# Nanobody variants against an Enterococcus DUF1450 protein

The target was a DUF1450 domain-containing protein from Enterococcus.

Target sequence: MKPLIEFCEQNLSRQGNILLEDEELKEKADFLITSCLSMCELCGQKLFVMVEGEVIIADTTAELLEKVKSAIREWDEF

Starting nanobody: ELQLVESGGGLVQAGGSLTVSCAASGRGFSDYNMGWSRQAPGKERELVAVITLNGRPYYADTVKGRFTISRDNAKNTLYLQMNSLKPEDTAMYYCAALRLFYPARKYWGQGTQVTVSG

Co-folded model of the target and the binder:
């Protein structure tokens, strides 16, 4: 039961590839990259992804990675 | 804070059907991913099914095709319809709620016993 992590393509360009290349996330989640997640207000101000429809927001890619890994670990303990 | 109470467990013959329910009280039921786990005596707890806040279901391989998870956000209730029950489905069934957005919140119910006799 792997949760879906959705990336906005434009926001992802600001993140870089760190989340996509993380071995724990690759093992425990599925990735989907889309051109628009209808998050225009966030896209210019914060880094973000969606995990099963829930938005996770951070100011840096390192913070985003840790928040997403925390969420994925909580999902895995479900 | 979300409080979870399971009901509907009982004794059923192999091949039979049973629905267990989980009533939620508190705020924001619709913001939670909901799930069922089970634990048999002497075994570790295992995830049975999840239904996301968007209604997307997931099932363990051991129950695919036999069990159906559903939710009713208007009634703050989670359901598990169990068909074609087997003795190995005998367990305490626990309802769980998980919110992933920061900070993550997780809640468990007290469980309801399902016993399948062969």
């Amino acid at each position: 039961m792997k949760p879906l992590i959705e990336f906005c393509e434009q926001n992802l360009s600001r993140q870089g590839n760190i989340l996509l290349e993380d071995e724990e996330l690759k093992e425990k989640a599925d990735f989907l990259i889309t051109s628009c997640l209808s998050m225009c207000e966030l896209c210019g101000q914060k880094l973000f992804v969606m995990v099963e429809g829930e938005v996770i927001i951070a100011d840096t890619t390192a913070e985003l990675l840790e928040k997403v890994k925390s969420a994925i670990r909580e999902w895995d303990e479900f | 804070e979300l409080q979870l109470v399971e009901s509907g467990g009982g004794l059923v013959q192999a091949g039979g059907s049973l629905t267990v329910s989980c009533a939620a009280s508190g705020r924001g039921f619709s913001d939670y991913n909901m799930g069922w786990s089970r634990q048999a005596p002497g075994k570790e707890r295992e995830l049975v099914a999840v239904i996301t806040l968007n209604g997307r279901p997931y099932y363990a391989d051991t129950v695919k095709g036999r069990f159906t998870i559903s939710r009713d956000n208007a009634k703050n209730t989670l359901y598990l319809q169990m068909n074609s029950l087997k003795p190995e489905d005998t367990a305490m069934y626990y309802c769980a709620a998980l919110r992933l957005f920061y900070p993550a919140r997780k809640y468990w119910g007290q469980g309801t016993q399902v016993t399948v006799s062969g």

All structures and changes in binding described here were predicted by computation, and none was checked experimentally.

## Across the three binding loops

The first round replaced L with A at position 53 of the nanobody (numbered sequentially along the chain), in CDR2, and was predicted to be neutral. Neither version had a reliable pose, so the start remained the current lead.

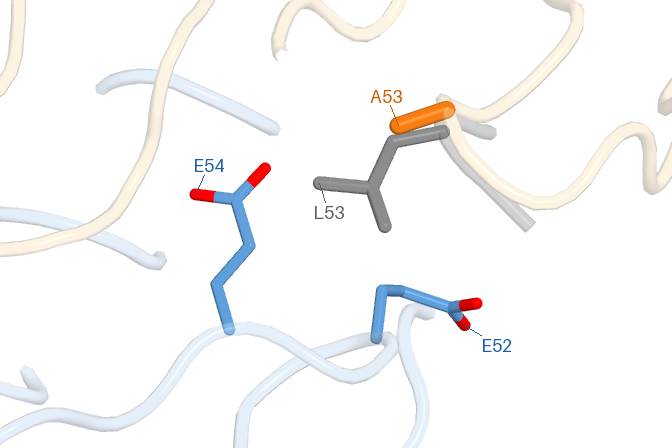
L to A at position 53 near target E52 and E54, with the old side chain gray, the new one orange and target residues blue. These views use one predicted model apiece and draw its polar contacts as dashes; the description keeps to bonds found in a majority of the models.

Y to L at position 59 in CDR2, together with K to H at position 106 in CDR3, left computed binding about the same. With the binder's placement uncertain, there were no contacts to interpret.

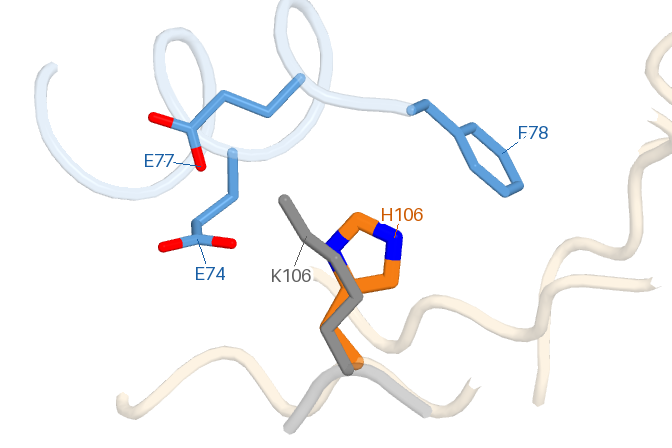
K to H at position 106, with target E74, E77 and F78.

The next variant, V to M at position 50 in CDR2 and L to W at position 100 in CDR3, was predicted to bind worse. Both side chains grew, but without a settled pose or separate tests, neither could be blamed.

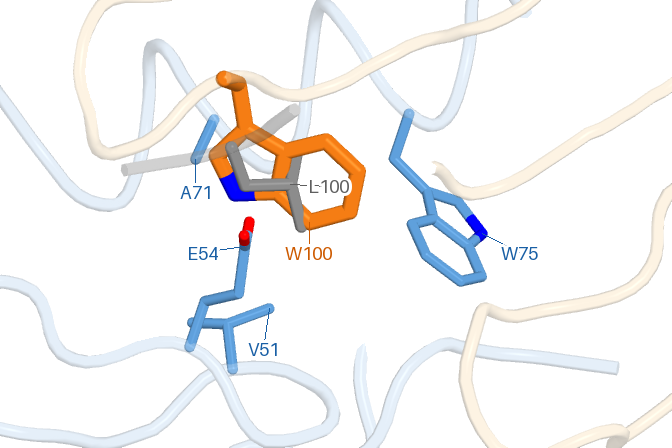
L to W at position 100, with target V51, E54, A71 and W75.

G to V at position 35, in CDR1, was predicted to be deleterious. Valine adds bulk and restricts the backbone, though no dependable complex showed whether either mattered.

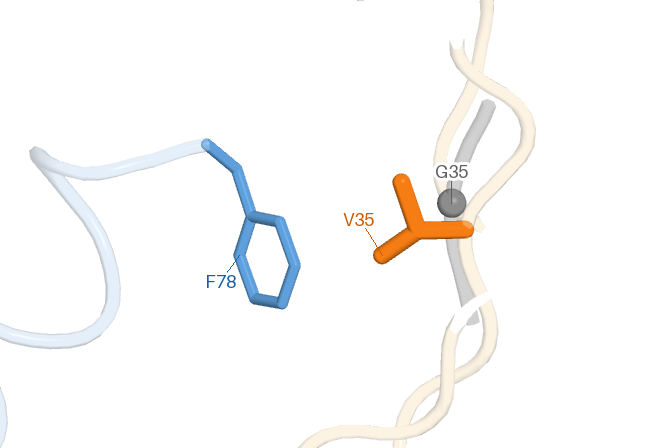
G to V at position 35, with target F78.

With D to N at position 31, also in CDR1, computed binding held roughly steady. Removing this negative charge left the pose unresolved.

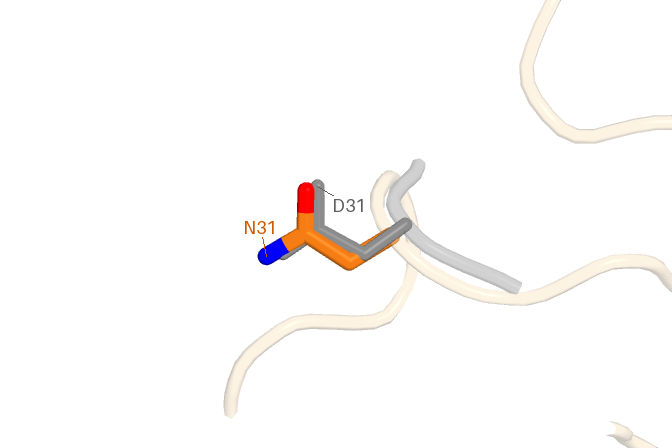
D to N at position 31, with no target residue close enough to draw.

N to G at position 33 made the nanobody less likely to bind, by the model. Losing a polar side chain or loosening CDR1 might have been responsible, but there were no trustworthy contacts to consult. The start was still the current lead.

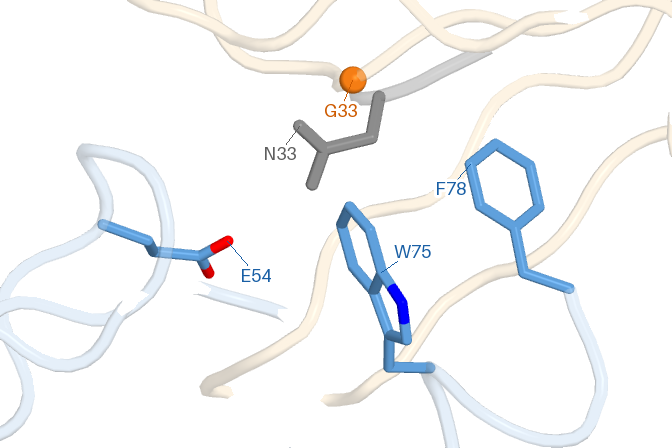
N to G at position 33, with target E54, W75 and F78.

## The target's last helix and terminal F78

A to P at position 104, in CDR3, was predicted to strengthen binding greatly. The nanobody now took up a credible pose, with P104 against S70 and E74 of the target helix. Proline restricts its own backbone, so it may have held CDR3 in a suitable shape as well as supplying a small packing surface. This variant became the current lead.

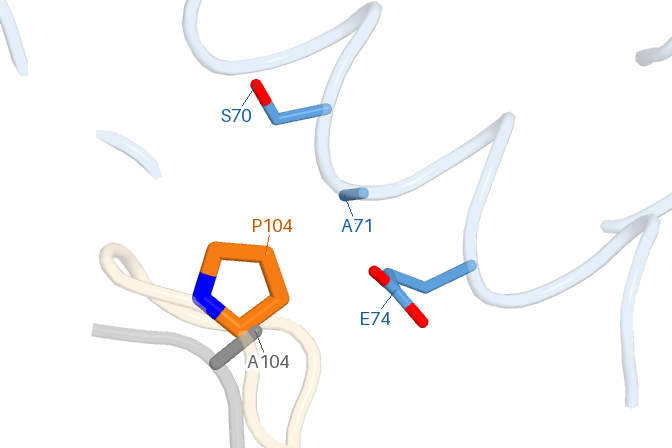
A to P at position 104, with target S70, A71 and E74.

After L to V at position 98, in CDR3, computed binding went down sharply. The leucine had rested against target E74, W75 and F78, whereas the valine variant could not be placed reliably. Shorter and branched nearer the backbone, valine probably could not fill the same space beside the two aromatic rings.

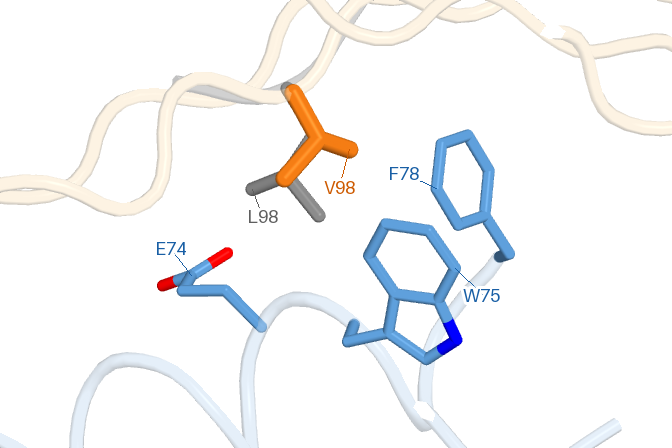
L to V at position 98, with target E74, W75 and F78.

V to W at position 50 gave a nanobody predicted to bind far worse. Binder V50 had fitted against target M1, W75 and F78, and with tryptophan the pose became uncertain. The patch was hydrophobic, but likely had no room for an indole ring.

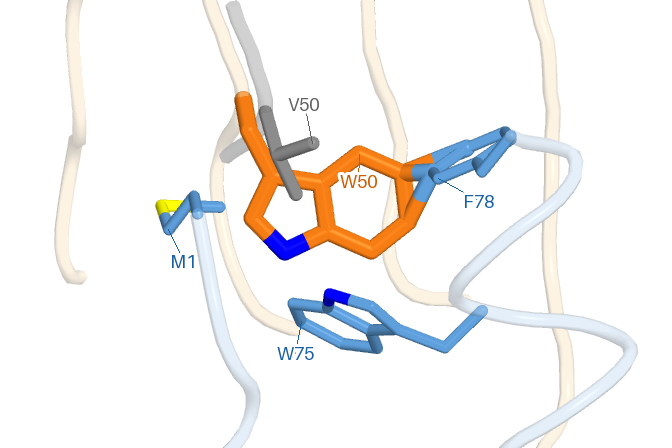
V to W at position 50, with target M1, W75 and F78.

Two CDR3 replacements, A to L at position 96 and L to I at position 98, were together predicted to be strongly deleterious. Both original residues had contacted target F78, and no convincing pose survived. Leucine may have crowded that ring, or isoleucine's branching may have spoiled the fit along target E74 and W75.

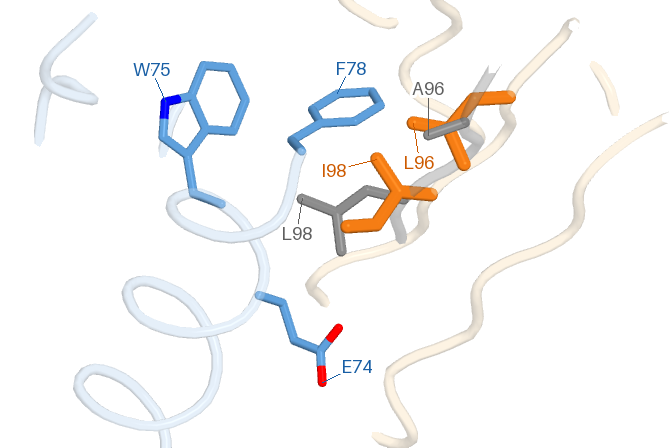
A to L at position 96 and L to I at position 98, with target E74, W75 and F78.

## Between the acidic turn and the aromatic patch

N to R at position 54 in CDR2, paired with A to I at position 97 in CDR3, sent computed binding steeply down. Binder N54 had only grazed target E52, as A97 had target F78, yet the variant lost its defined pose. Such light contacts did not explain the drop, although either larger side chain might have been hard to accommodate.

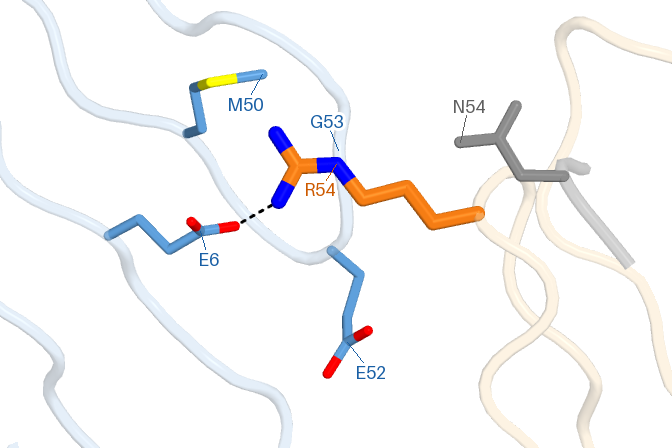
N to R at position 54, with target E6, M50, E52 and G53.

With L to H at position 53 and A to D at position 96, the model found binding far less likely. Binder L53 had lain against target E54 and A96 against target F78, and the new residues could not be located with confidence. A carboxylate pressed against a phenyl ring was a plausible cause, but the histidine could also have contributed.

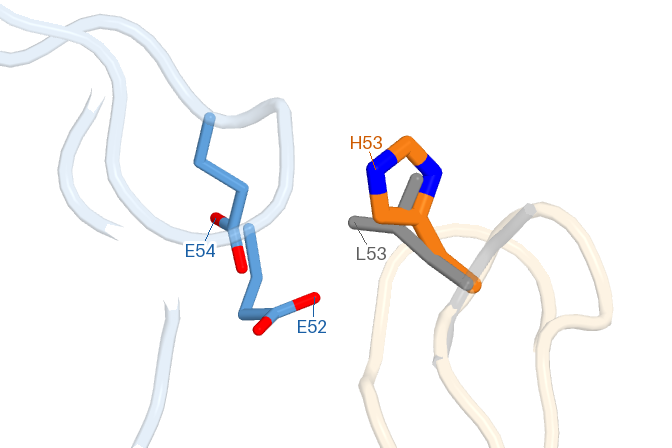
L to H at position 53, laid onto the earlier design's pose, with target E52 and E54.

The variant with N to H at position 33 and P to L at position 57 was predicted to bind far better. Binder N33 had hydrogen-bonded to target E54 and touched F78. Histidine kept both interactions and added packing against target E52, E54 and W75, its polar ring seemingly well suited to a spot where acidic and aromatic residues met. Position 57, in CDR2, made no lasting target contact before or after, but removing a proline could have altered the loop, so the credit belonged to the pair. Both were carried into the current lead.

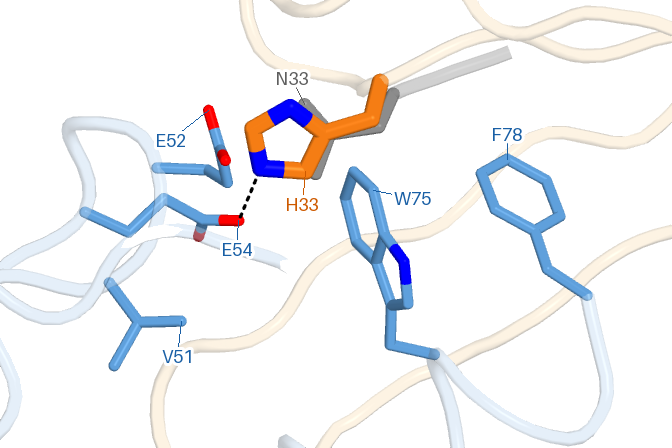
N to H at position 33, with target V51, E52, E54, W75 and F78.

L to V at position 53 with F to M at position 101, in CDR3, was predicted to be neutral and was not kept. Where leucine had leaned on target E54, valine only brushed E52, and binder L100 also lost its packing against E54. Position 101 retained its hydrogen bond to target E54, a backbone interaction that apparently did not require the phenyl ring.

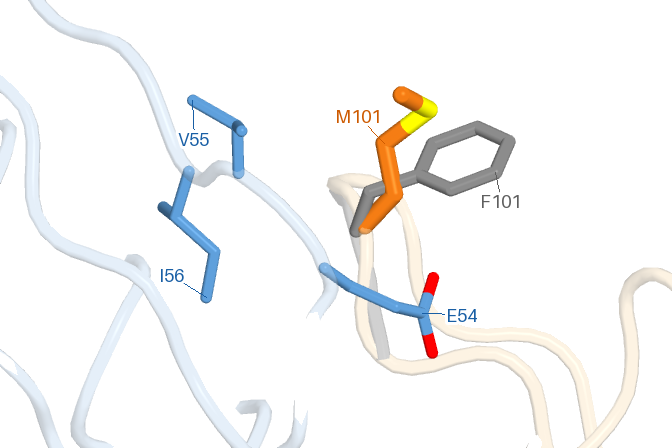
F to M at position 101, with target E54, V55 and I56.

L to I at position 57 made little difference to computed binding. Neither side chain engaged the target consistently, and the current lead kept its leucine.

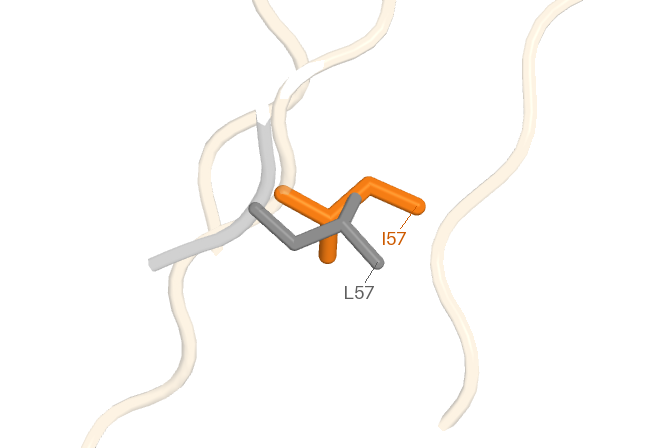
L to I at position 57, with no target residue near enough to show.

## CDR3 along the helix

L to P at position 98 and R to K at position 99 were jointly predicted to weaken binding severely. Proline still reached target F78 but gave up E74 and W75. Binder H33, Y58 and W108 also lost their packing against target E54, W75 and F78, respectively. Binder K99 sat more closely against target E54 than arginine had, while L100 picked up target E74 and Y102 target S70. The pattern suggested a shifted interface whose new contacts could not make up for those lost at the aromatic patch.

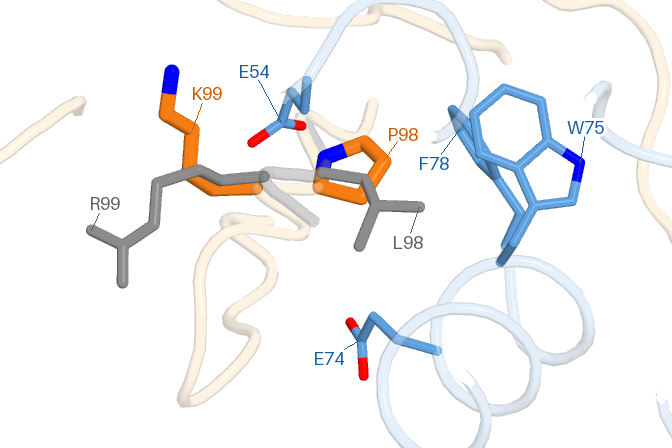
L to P at position 98 and R to K at position 99, with target E54, E74, W75 and F78.

For N to F at position 54 with P to R at position 104, computed binding fell far below that of the current lead. Binder F54 settled against target G53, which asparagine had only skimmed, and R104 kept proline's helix contacts while adding a hydrogen bond to target S70. Binder R56 also reached target L4, and R99 formed a salt bridge with target E54. However, binder S37 and K106 lost hydrogen bonds to the backbone of target F78 and E74, respectively, and Y102 left target K67. Losing proline's rigidity may have outweighed the new interactions, though this round did not separate the two replacements.

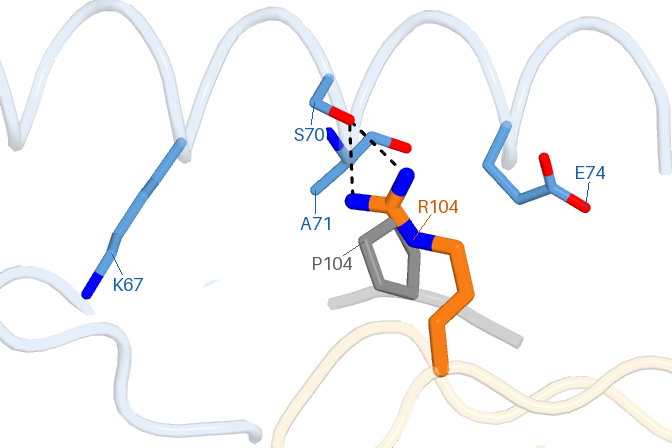
P to R at position 104, with target K67, S70, A71 and E74.

## The whole interface

The best design carried N to H at position 33, P to L at position 57 and A to P at position 104. It was predicted to bind far better than the start, with moderate confidence in the modelled interface.

Final nanobody: ELQLVESGGGLVQAGGSLTVSCAASGRGFSDYHMGWSRQAPGKERELVAVITLNGRLYYADTVKGRFTISRDNAKNTLYLQMNSLKPEDTAMYYCAALRLFYPPRKYWGQGTQVTVSG

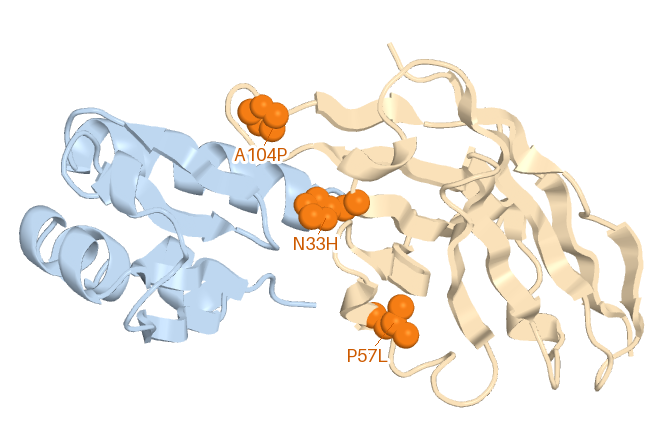
The final complex, with the target pale blue, the binder pale orange and side chains that differ from the start as orange spheres.

The predictions favored a close hydrophobic fit around target W75 and F78. Binder V50 and L98 met both rings, while A96 and framework residues L47 and W108 surrounded F78. Along the helix, they favored proline at binder position 104, accompanied by Y102 against target K67 and a salt bridge from K106 to target E74.

At the acidic turn, the preferred design offered polar partners. Binder R56 and Y58 bonded to target E52, while H33 and backbone hydrogen bonds at positions 100 and 101 engaged target E54. A ring able to both pack and hydrogen-bond appeared to suit position 33, although histidine was only introduced alongside L57.

Modest hydrophobic replacements were tolerated at binder positions 53, 57 and 101. The predictions argued against valine at 35, glycine at 33, tryptophan at 50 and shortening L98. From paired replacements, and so less firmly, they also disfavored bulk or charge at 96, other shapes at 98 and giving up P104, even in exchange for new contacts.